Mutational analysis of a nanobody designed against a nuclear transport factor 2 family protein

The target was a nuclear transport factor 2 family protein from Lachnoclostridium: MLHTFIKDYYNTISFDRVEEWKEEALRDFFVRNAILFEYKDGIYHRKTIEEYVSEFTSLIKFHPECFEKGFQEKQVSVKIIENDIGMLVSSEYEKCYRISGKEIKEYGINNMSIVKEEGILKIACLIC

The starting binder was a 117-residue nanobody: QVQLAESGGGLVQPGGSLRLSCSASGGISSFEIVGWYRQAPGKQRELVASINLRLGDITNYADSVKGRFTISRDNVEKRVYLEMNNLKPEDTAVYYCNAVRNLSNYWGQGTQVTVSS

Backbone model:
């Protein structure tokens, strides 16, 4: 169940064509007040789920040339700690896209705190 | 650290003009896309204009500013400009420089533009 949730997350954020992007589907992985931190250039940038999703959606809508061959996040590894009050996931992934004729491959880490909300798994905090 | 700097905001009368400028501490040319977003009080931040610095300077504009605003790059000064003409009270907002590198967004602190009689 948790492994399927993580697989579905990577499938949902990935697309072959910009027309396939479903921002509502990605938003549904998160509790409404989820806390996100993007780690880049040595700094944590705090974001709401609305900010995180709207920034990515804006790139897709207004700069489809950044996604000539779509966009992929592919799971490389996963480590899970599960107990009575929740689940912690650390998942390595490969991000791949092509922009201006240049293929970009980057590796990253998704650290997730996962809860059940009315029996459904949801991300409460994401560090990525 | 990336630091974006905006300049050129201010108070103008309806029908007036302003030019916003954006620069980056490591040079604006290191980014693939540079643009401007704005946020009025009580509203969501919205795209105003953007330019792809790597792919033939492809530009995008919000429908509300087409024909009035022009985004451009200066190859000598390594800056991105937003020329705002025929300004309307509805253009009043904080304007943010936005830059994208490897699909990561970087934001400036914002500059106030006020269009009022």
């Amino acid at each position: 169940m948790l492994h399927t949730f993580i697989k579905d997350y990577y499938n949902t954020i990935s697309f072959d064509r910009v027309e396939e992007w479903k921002e509502e589907a990605l938003r549904d992985f998160f509790v409404r007040n989820a806390i996100l931190f993007e780690y880049k250039d040595g700094i944590y940038h705090r974001k709401t789920i609305e900010e995180y999703v709207s920034e990515f959606t804006s790139l897709i809508k207004f700069h489809p040339e950044c996604f000539e061959k779509g966009f992929q996040e592919k799971q490389v590894s996963v480590k899970i700690i599960e107990n009575d009050i929740g689940m912690l996931v650390s998942s390595e992934y490969e991000k791949c896209y092509r922009i201006s004729g240049k293929e970009i491959k980057e590796y990253g880490i998704n650290n997730m705190s996962i809860v059940k909300e009315e029996g459904i798994l949801k991300i409460a905090c994401l560090i990525c | 650290q990336v630091q974006l700097a905006e300049s050129g905001g201010g108070l103008v009368q309806p029908g007036g003009s302003l030019r916003l400028s954006c620069s980056a501490s490591g040079g604006i040319s290191s980014f693939e896309i540079v643009g401007w977003y704005r946020q009025a009080p009580g509203k969501q931040r919205e795209l105003v204009a953007s330019i792809n610095l790597r792919l033939g300077d492809i530009t995008n504009y919000a429908d509300s500013v087409k024909g009035r605003f022009t985004i451009s790059r200066d190859n000598v000064e390594k800056r991105v400009y937003l020329e705002m003409n025929n300004l309307k009270p509805e253009d009043t907002a904080v304007y943010y420089c936005n830059a994208v590198r490897n699909l990561s967004n970087y934001w400036g602190q914002g500059t106030q533009v006020t269009v009022s009689s």

All structures and effects on binding were computed with a model, not measured. Residues are numbered sequentially along each chain, without an antibody scheme.

The target site combined a hydrophobic patch (Leu59, Phe67, Phe71, Tyr97) with helical Phe62 and His63 and several charged residues: Lys40, Asp41, Glu55, Glu65 and Glu106. Of the nanobody's three binding loops, CDR3 covered the patch, while CDR1 and CDR2 lay around His63 and Glu65. The framework met target Ile43, Glu55 and Phe62.

1. The first variant combined S50T/L55Y/I58T/L103F. In CDR2, Ser50 had hydrogen-bonded to target His63, while Leu55 rested against Glu65 and Ile58 grazed it; Leu103 of CDR3 had occupied the hydrophobic patch. The variant scored below the starting design. Phe103 additionally reached target Phe56 and Lys95, but the binder shifted, losing its hydrogen bonds to His63 and Glu65. Added bulk may have displaced it, although no single mutation could be blamed.

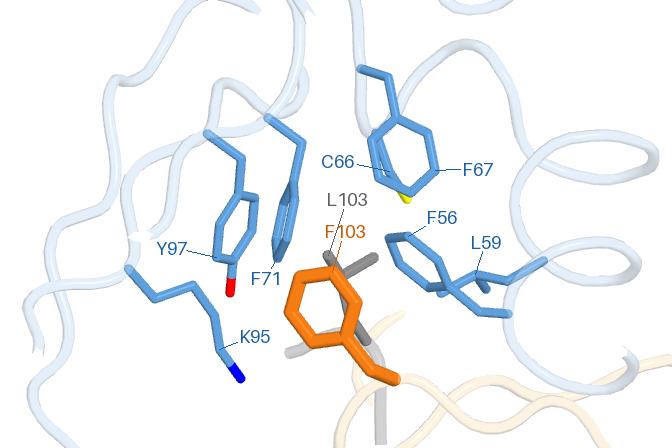
L103F among target Phe56, Leu59, Phe67, Phe71 and Tyr97, with the old side chain gray, the new one orange and target residues blue. Throughout, dashed lines are the polar contacts of just the one model drawn; the text follows the consensus of the predictions, so the two can differ.

2. N105F replaced a CDR3 asparagine that lay against target Glu55 and bonded through its backbone to Lys40. The modelled interface improved, making this the best design so far. Phe105 kept both contacts and added target Leu59, so the ring probably helped by covering more nonpolar surface.

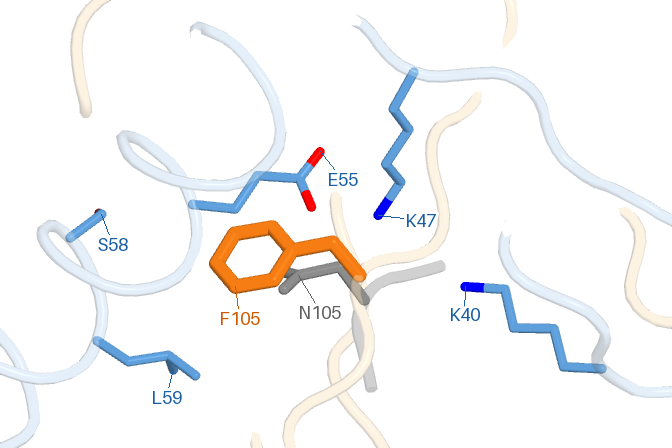
N105F beside target Lys40, Glu55 and Leu59.

3. In CDR2, N52H altered the asparagine that hydrogen-bonded to target Glu65. Computed binding went down, and Asn52 was kept. The histidine touched target Glu65 and Ile99 but made no such bond, suggesting that a well-placed polar group mattered more here than extra packing.

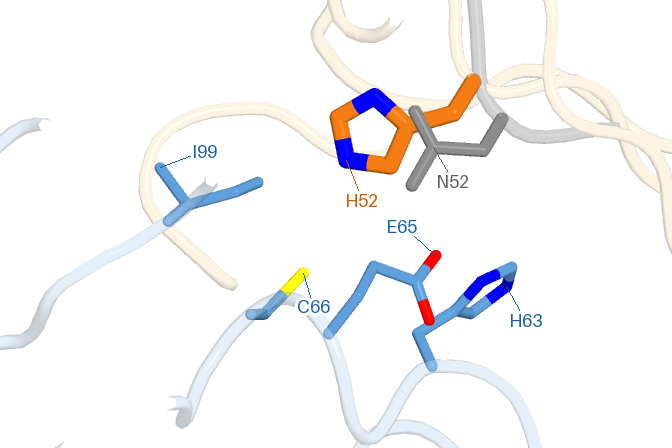
N52H near target Glu65 and Ile99.

4. I33D put a carboxylate in CDR1, where isoleucine had leaned on target His63. This variant came out far behind in the prediction, and the binder could not be placed reliably. The likely cost was exchanging nonpolar packing for a charge that would have to shed water at the interface.

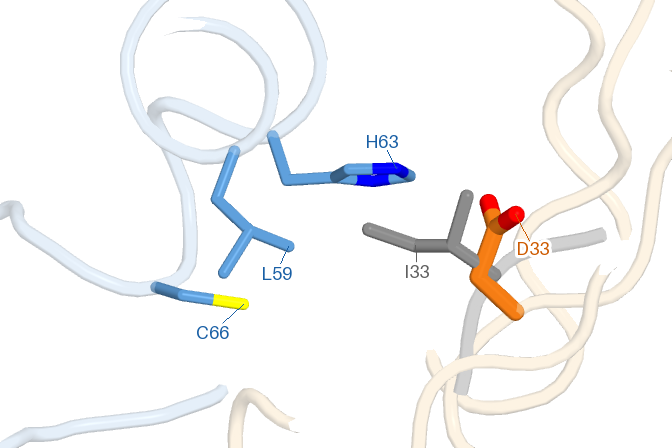
I33D with target Leu59, His63 and Cys66.

5. R101H/F105R changed two CDR3 residues: Arg101, salt-bridged to target Asp41, and Phe105, which contacted Lys40, Glu55 and Leu59. The pair scored far below the best design so far and gave no dependable binding geometry. Removing the bridging charge, placing a charge beside target Leu59, or both could have been responsible.

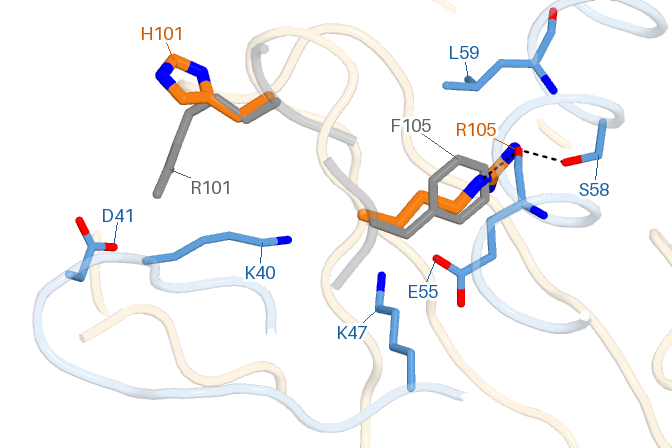
R101H/F105R near target Lys40, Asp41, Glu55 and Leu59.

6. L55G/G56N remodelled CDR2, where Leu55 lay against target Glu65 and Ser100 and Gly56 had no lasting partner. Computed binding was essentially unchanged, and neither mutation was retained. Gly55 only brushed target Ser100 and Asn56 remained free, while other binder residues gained contacts with Cys66, Tyr97 and Ser100. Either the leucine contributed little or these gains offset its loss.

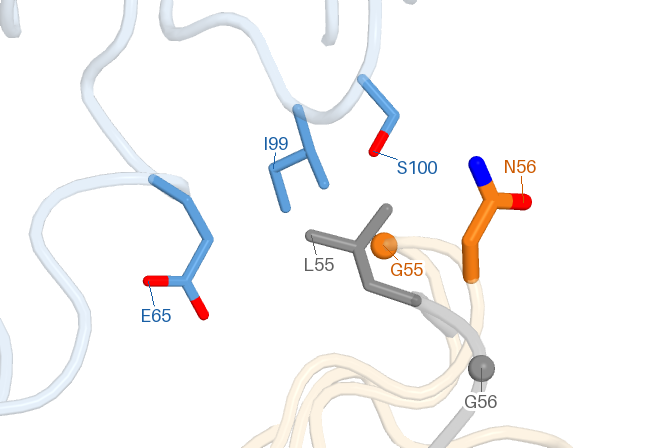
L55G/G56N beside target Glu65, Ile99 and Ser100.

7. The next variant carried I33N/N102Q/L103W/S104D. Binder Ile33 had contacted target His63, Asn102 had hydrogen-bonded to Glu106, Leu103 had filled the patch, and Ser104 had skimmed Glu38 and Lys40. It underperformed severely in silico, leaving no trustworthy complex to inspect. A polar residue at position 33 recalled variant 4, but the bulky tryptophan or an aspartate near target Glu38 may also have hurt.

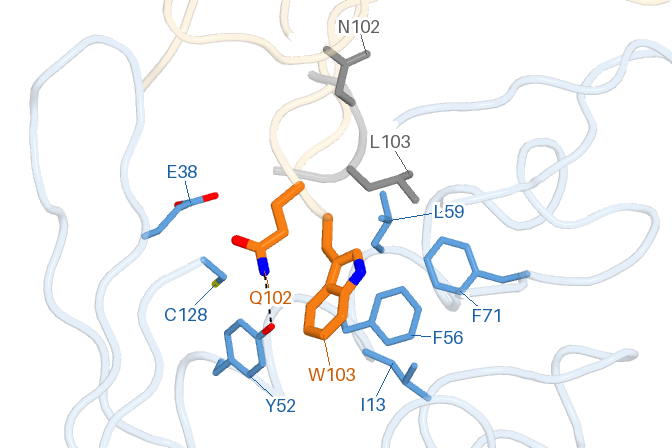
N102Q/L103W with target Glu38, Phe56, Leu59 and Phe71.

8. E32Q/L103F changed Glu32 of CDR1, which rested on target Ile99, together with Leu103 in the patch. The modelled interface deteriorated. Both new residues kept the old partners, but binder Asn102 lost its hold on target Glu106. As in variant 1, the larger ring may have disturbed neighbouring contacts, though its effect was not isolated.

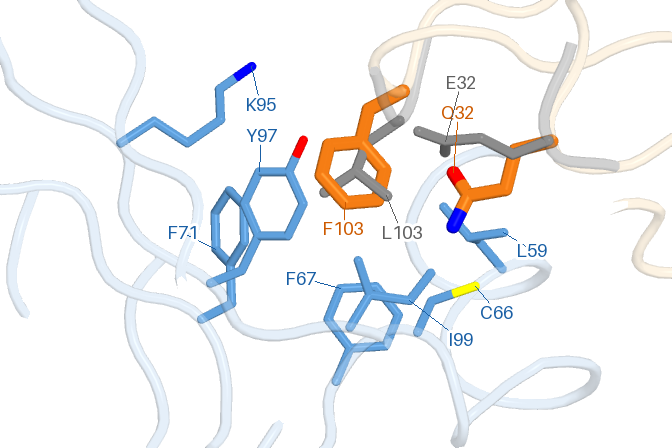
E32Q/L103F among target Leu59, Phe67, Phe71, Tyr97 and Ile99.

9. S104Q lengthened a CDR3 serine in marginal contact with target Glu38 and Lys40. The variant scored about level with the best design so far and was set aside. Glutamine settled against Lys40, a contact that apparently added little.

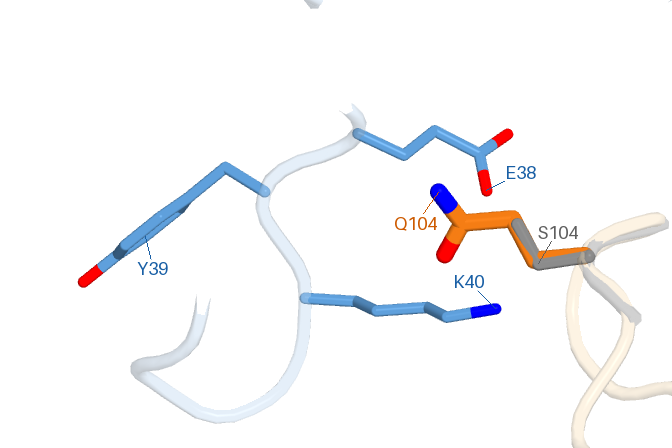
S104Q beside target Glu38, Tyr39 and Lys40.

10. E32D/Y106F shortened the acid next to target Ile99 and removed the hydroxyl from binder Tyr106, which lay along target Lys40 and hydrogen-bonded to Asp41. The prediction hardly moved, and the pair was not adopted. Asp32 drew back from Ile99, while Phe106 kept only the Lys40 contact. The hydroxyl's bond therefore seemed dispensable.

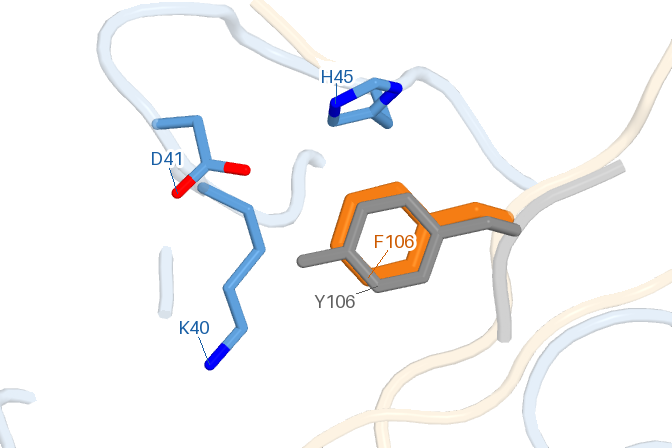
Y106F near target Lys40 and Asp41.

11. E32I/N52Y/F105M/Y106L spanned all three loops. Binder Glu32 had touched target Ile99, Asn52 had bonded to Glu65, and Phe105 and Tyr106 together had engaged Lys40, Asp41, Glu55 and Leu59. This combination came out behind in the prediction. The binder moved, bringing Met105 towards target Phe62 and His63 and leaving Leu106 without a stable partner. Hydrogen bonds to target Lys40, Asp41, His63 and Glu65 disappeared, probably outweighing new framework contacts with Phe62.

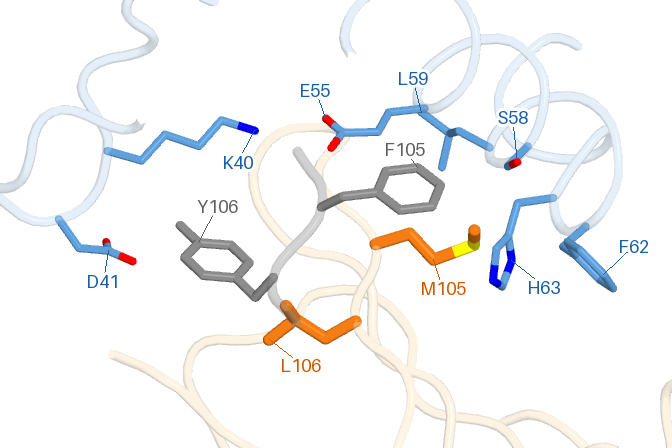
F105M/Y106L with target Lys40, Asp41, Leu59, Phe62 and His63.

12. L55K introduced a positive charge where the CDR2 leucine met target Glu65 and Ser100. Computed binding held steady, and Leu55 stayed. Lysine lay against Glu65 without forming a salt bridge. Together with variant 6, this suggested a tolerant position.

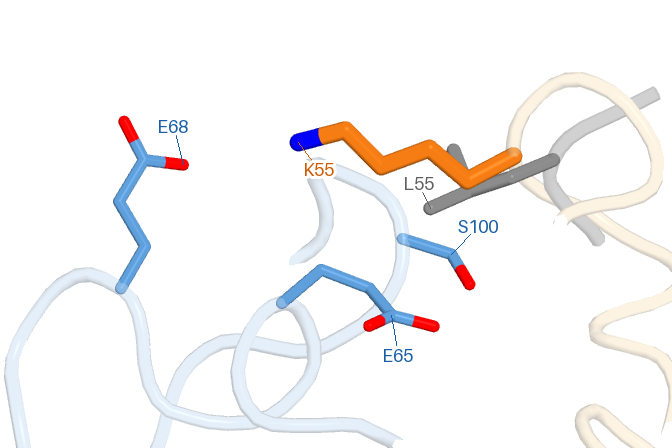
L55K near target Glu65, Glu68 and Ser100.

13. E32D/N102R altered binder Glu32, beside target Ile99, and Asn102, hydrogen-bonded to target Glu106. The variant outperformed the best design so far in silico and replaced it. Asp32 still touched Ile99, and Arg102 formed a salt bridge with Glu106. That charge pair was the likelier cause, since E32D had appeared in the neutral variant 10, but N102R was never tested alone.

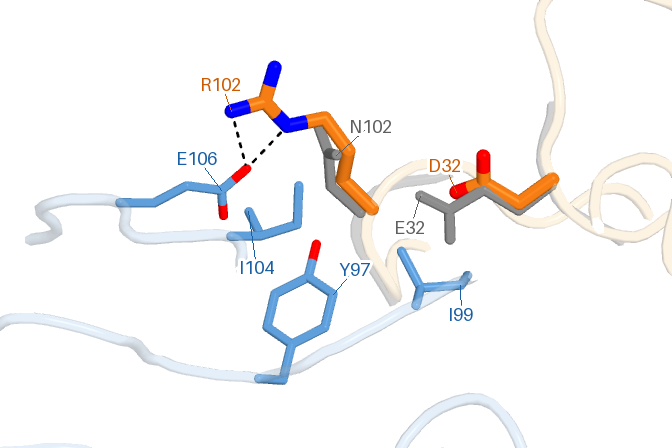
E32D/N102R with target Tyr97, Ile99 and Glu106.

14. In D32G/L55Y/S104M/Y106R, binder Asp32 had contacted target Ile99 and Leu55 had contacted Glu65 and Ser100, while Ser104 and Tyr106 had hydrogen-bonded to Lys40 and Asp41, respectively. Computed binding fell sharply, and the binder's placement became too uncertain to assign contacts. Repulsion between Arg106 and target Lys40, or a CDR1 loosened by glycine, offered possible explanations.

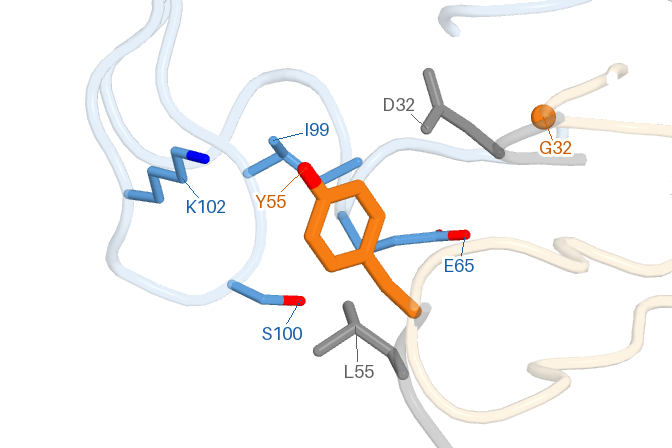
D32G/L55Y near target Glu65, Ile99, Ser100 and Lys102.

15. S29D/V34M/I58K/F105H changed two CDR1 residues lacking persistent target contacts, along with Ile58, at the edge of target Glu65, and Phe105, against Lys40, Glu55 and Leu59. The variant came out ahead in the prediction, and all four mutations were carried forward. Lys58 formed a salt bridge with Glu65, while His105 preserved the ring's contacts and added a hydrogen bond to the Glu55 backbone. Binder Arg102 lost some packing but kept its bridge. Because Asp29 and Met34 stayed off the target, the new polar bonds plausibly explained the gain, although the contributions could not be separated.

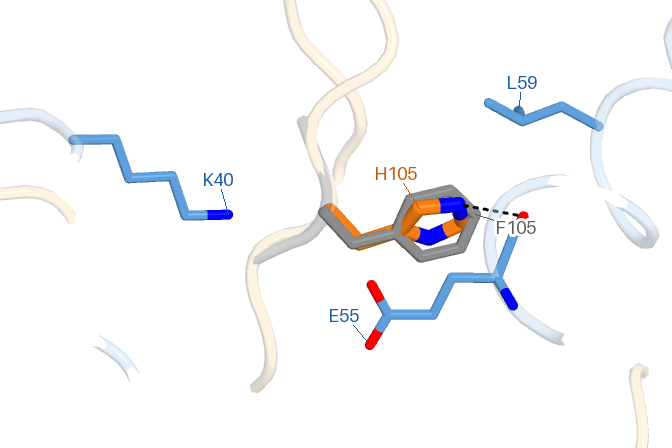
F105H beside target Lys40, Glu55 and Leu59.

16. S50Q/R54H/L103W/H105I replaced binder Ser50, bonded to target His63; Arg54, just reaching Ser100; Leu103, in the patch; and His105, bonded to Lys40 and Glu55. It scored far below the best design so far, with no credible docking arrangement. Tryptophan may have crowded the patch, as suspected in variant 7, though the changes at positions 50 and 105 also put hydrogen bonds at risk.

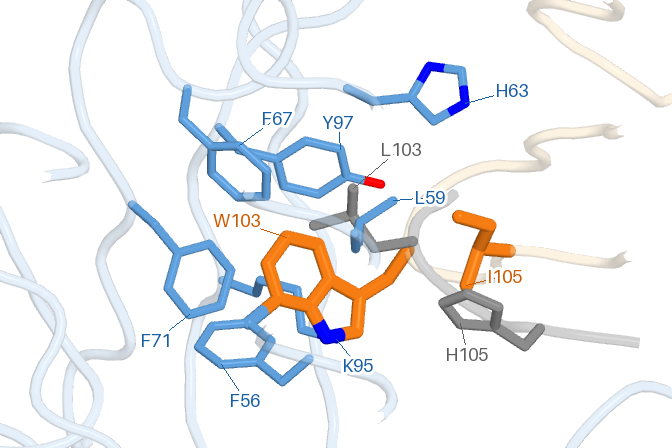
L103W/H105I among target Phe56, Leu59, Phe67, Phe71 and Tyr97.

The best design overall was variant 15, carrying S29D/E32D/V34M/I58K/N102R/N105H relative to the start: QVQLAESGGGLVQPGGSLRLSCSASGGIDSFDIMGWYRQAPGKQRELVASINLRLGDKTNYADSVKGRFTISRDNVEKRVYLEMNNLKPEDTAVYYCNAVRRLSHYWGQGTQVTVSS

It scored far above the starting design, although its interface was predicted with only moderate confidence.

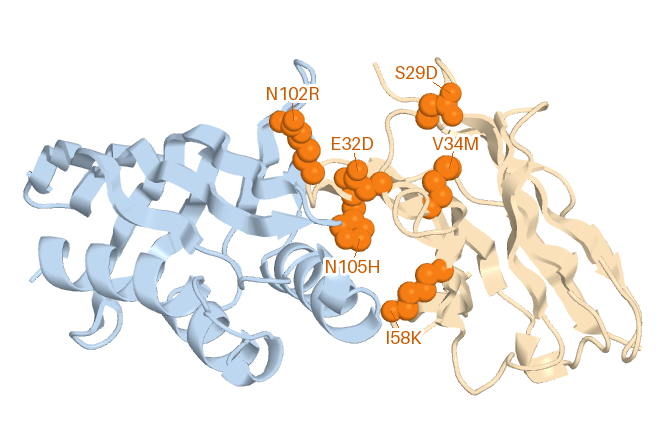
The final complex, with the target pale blue, the binder pale orange and side chains differing from the start as orange spheres.

Against this target, the predictions favored a compact hydrophobic core flanked by complementary charges. At the core were binder Leu103 in the patch, nonpolar Ile33 against target His63, and a ring at position 105 over Glu55 and Leu59, with histidine also offering a hydrogen bond. Around it, binder Lys58, Arg101 and Arg102 paired with target Glu65, Asp41 and Glu106, respectively. Small polar Ser50 and Asn52 supplied hydrogen bonds, an aromatic residue at 106 covered target Lys40, and the framework held Phe62 and Glu55. Binder positions 32, 55 and 104 tolerated some variation. The predictions disfavored aspartate at 33 and rings at 52 and, on evidence from combined mutations only, aromatic bulk at 103, replacement of Ser50 or Arg101, and arginine at 105 or 106.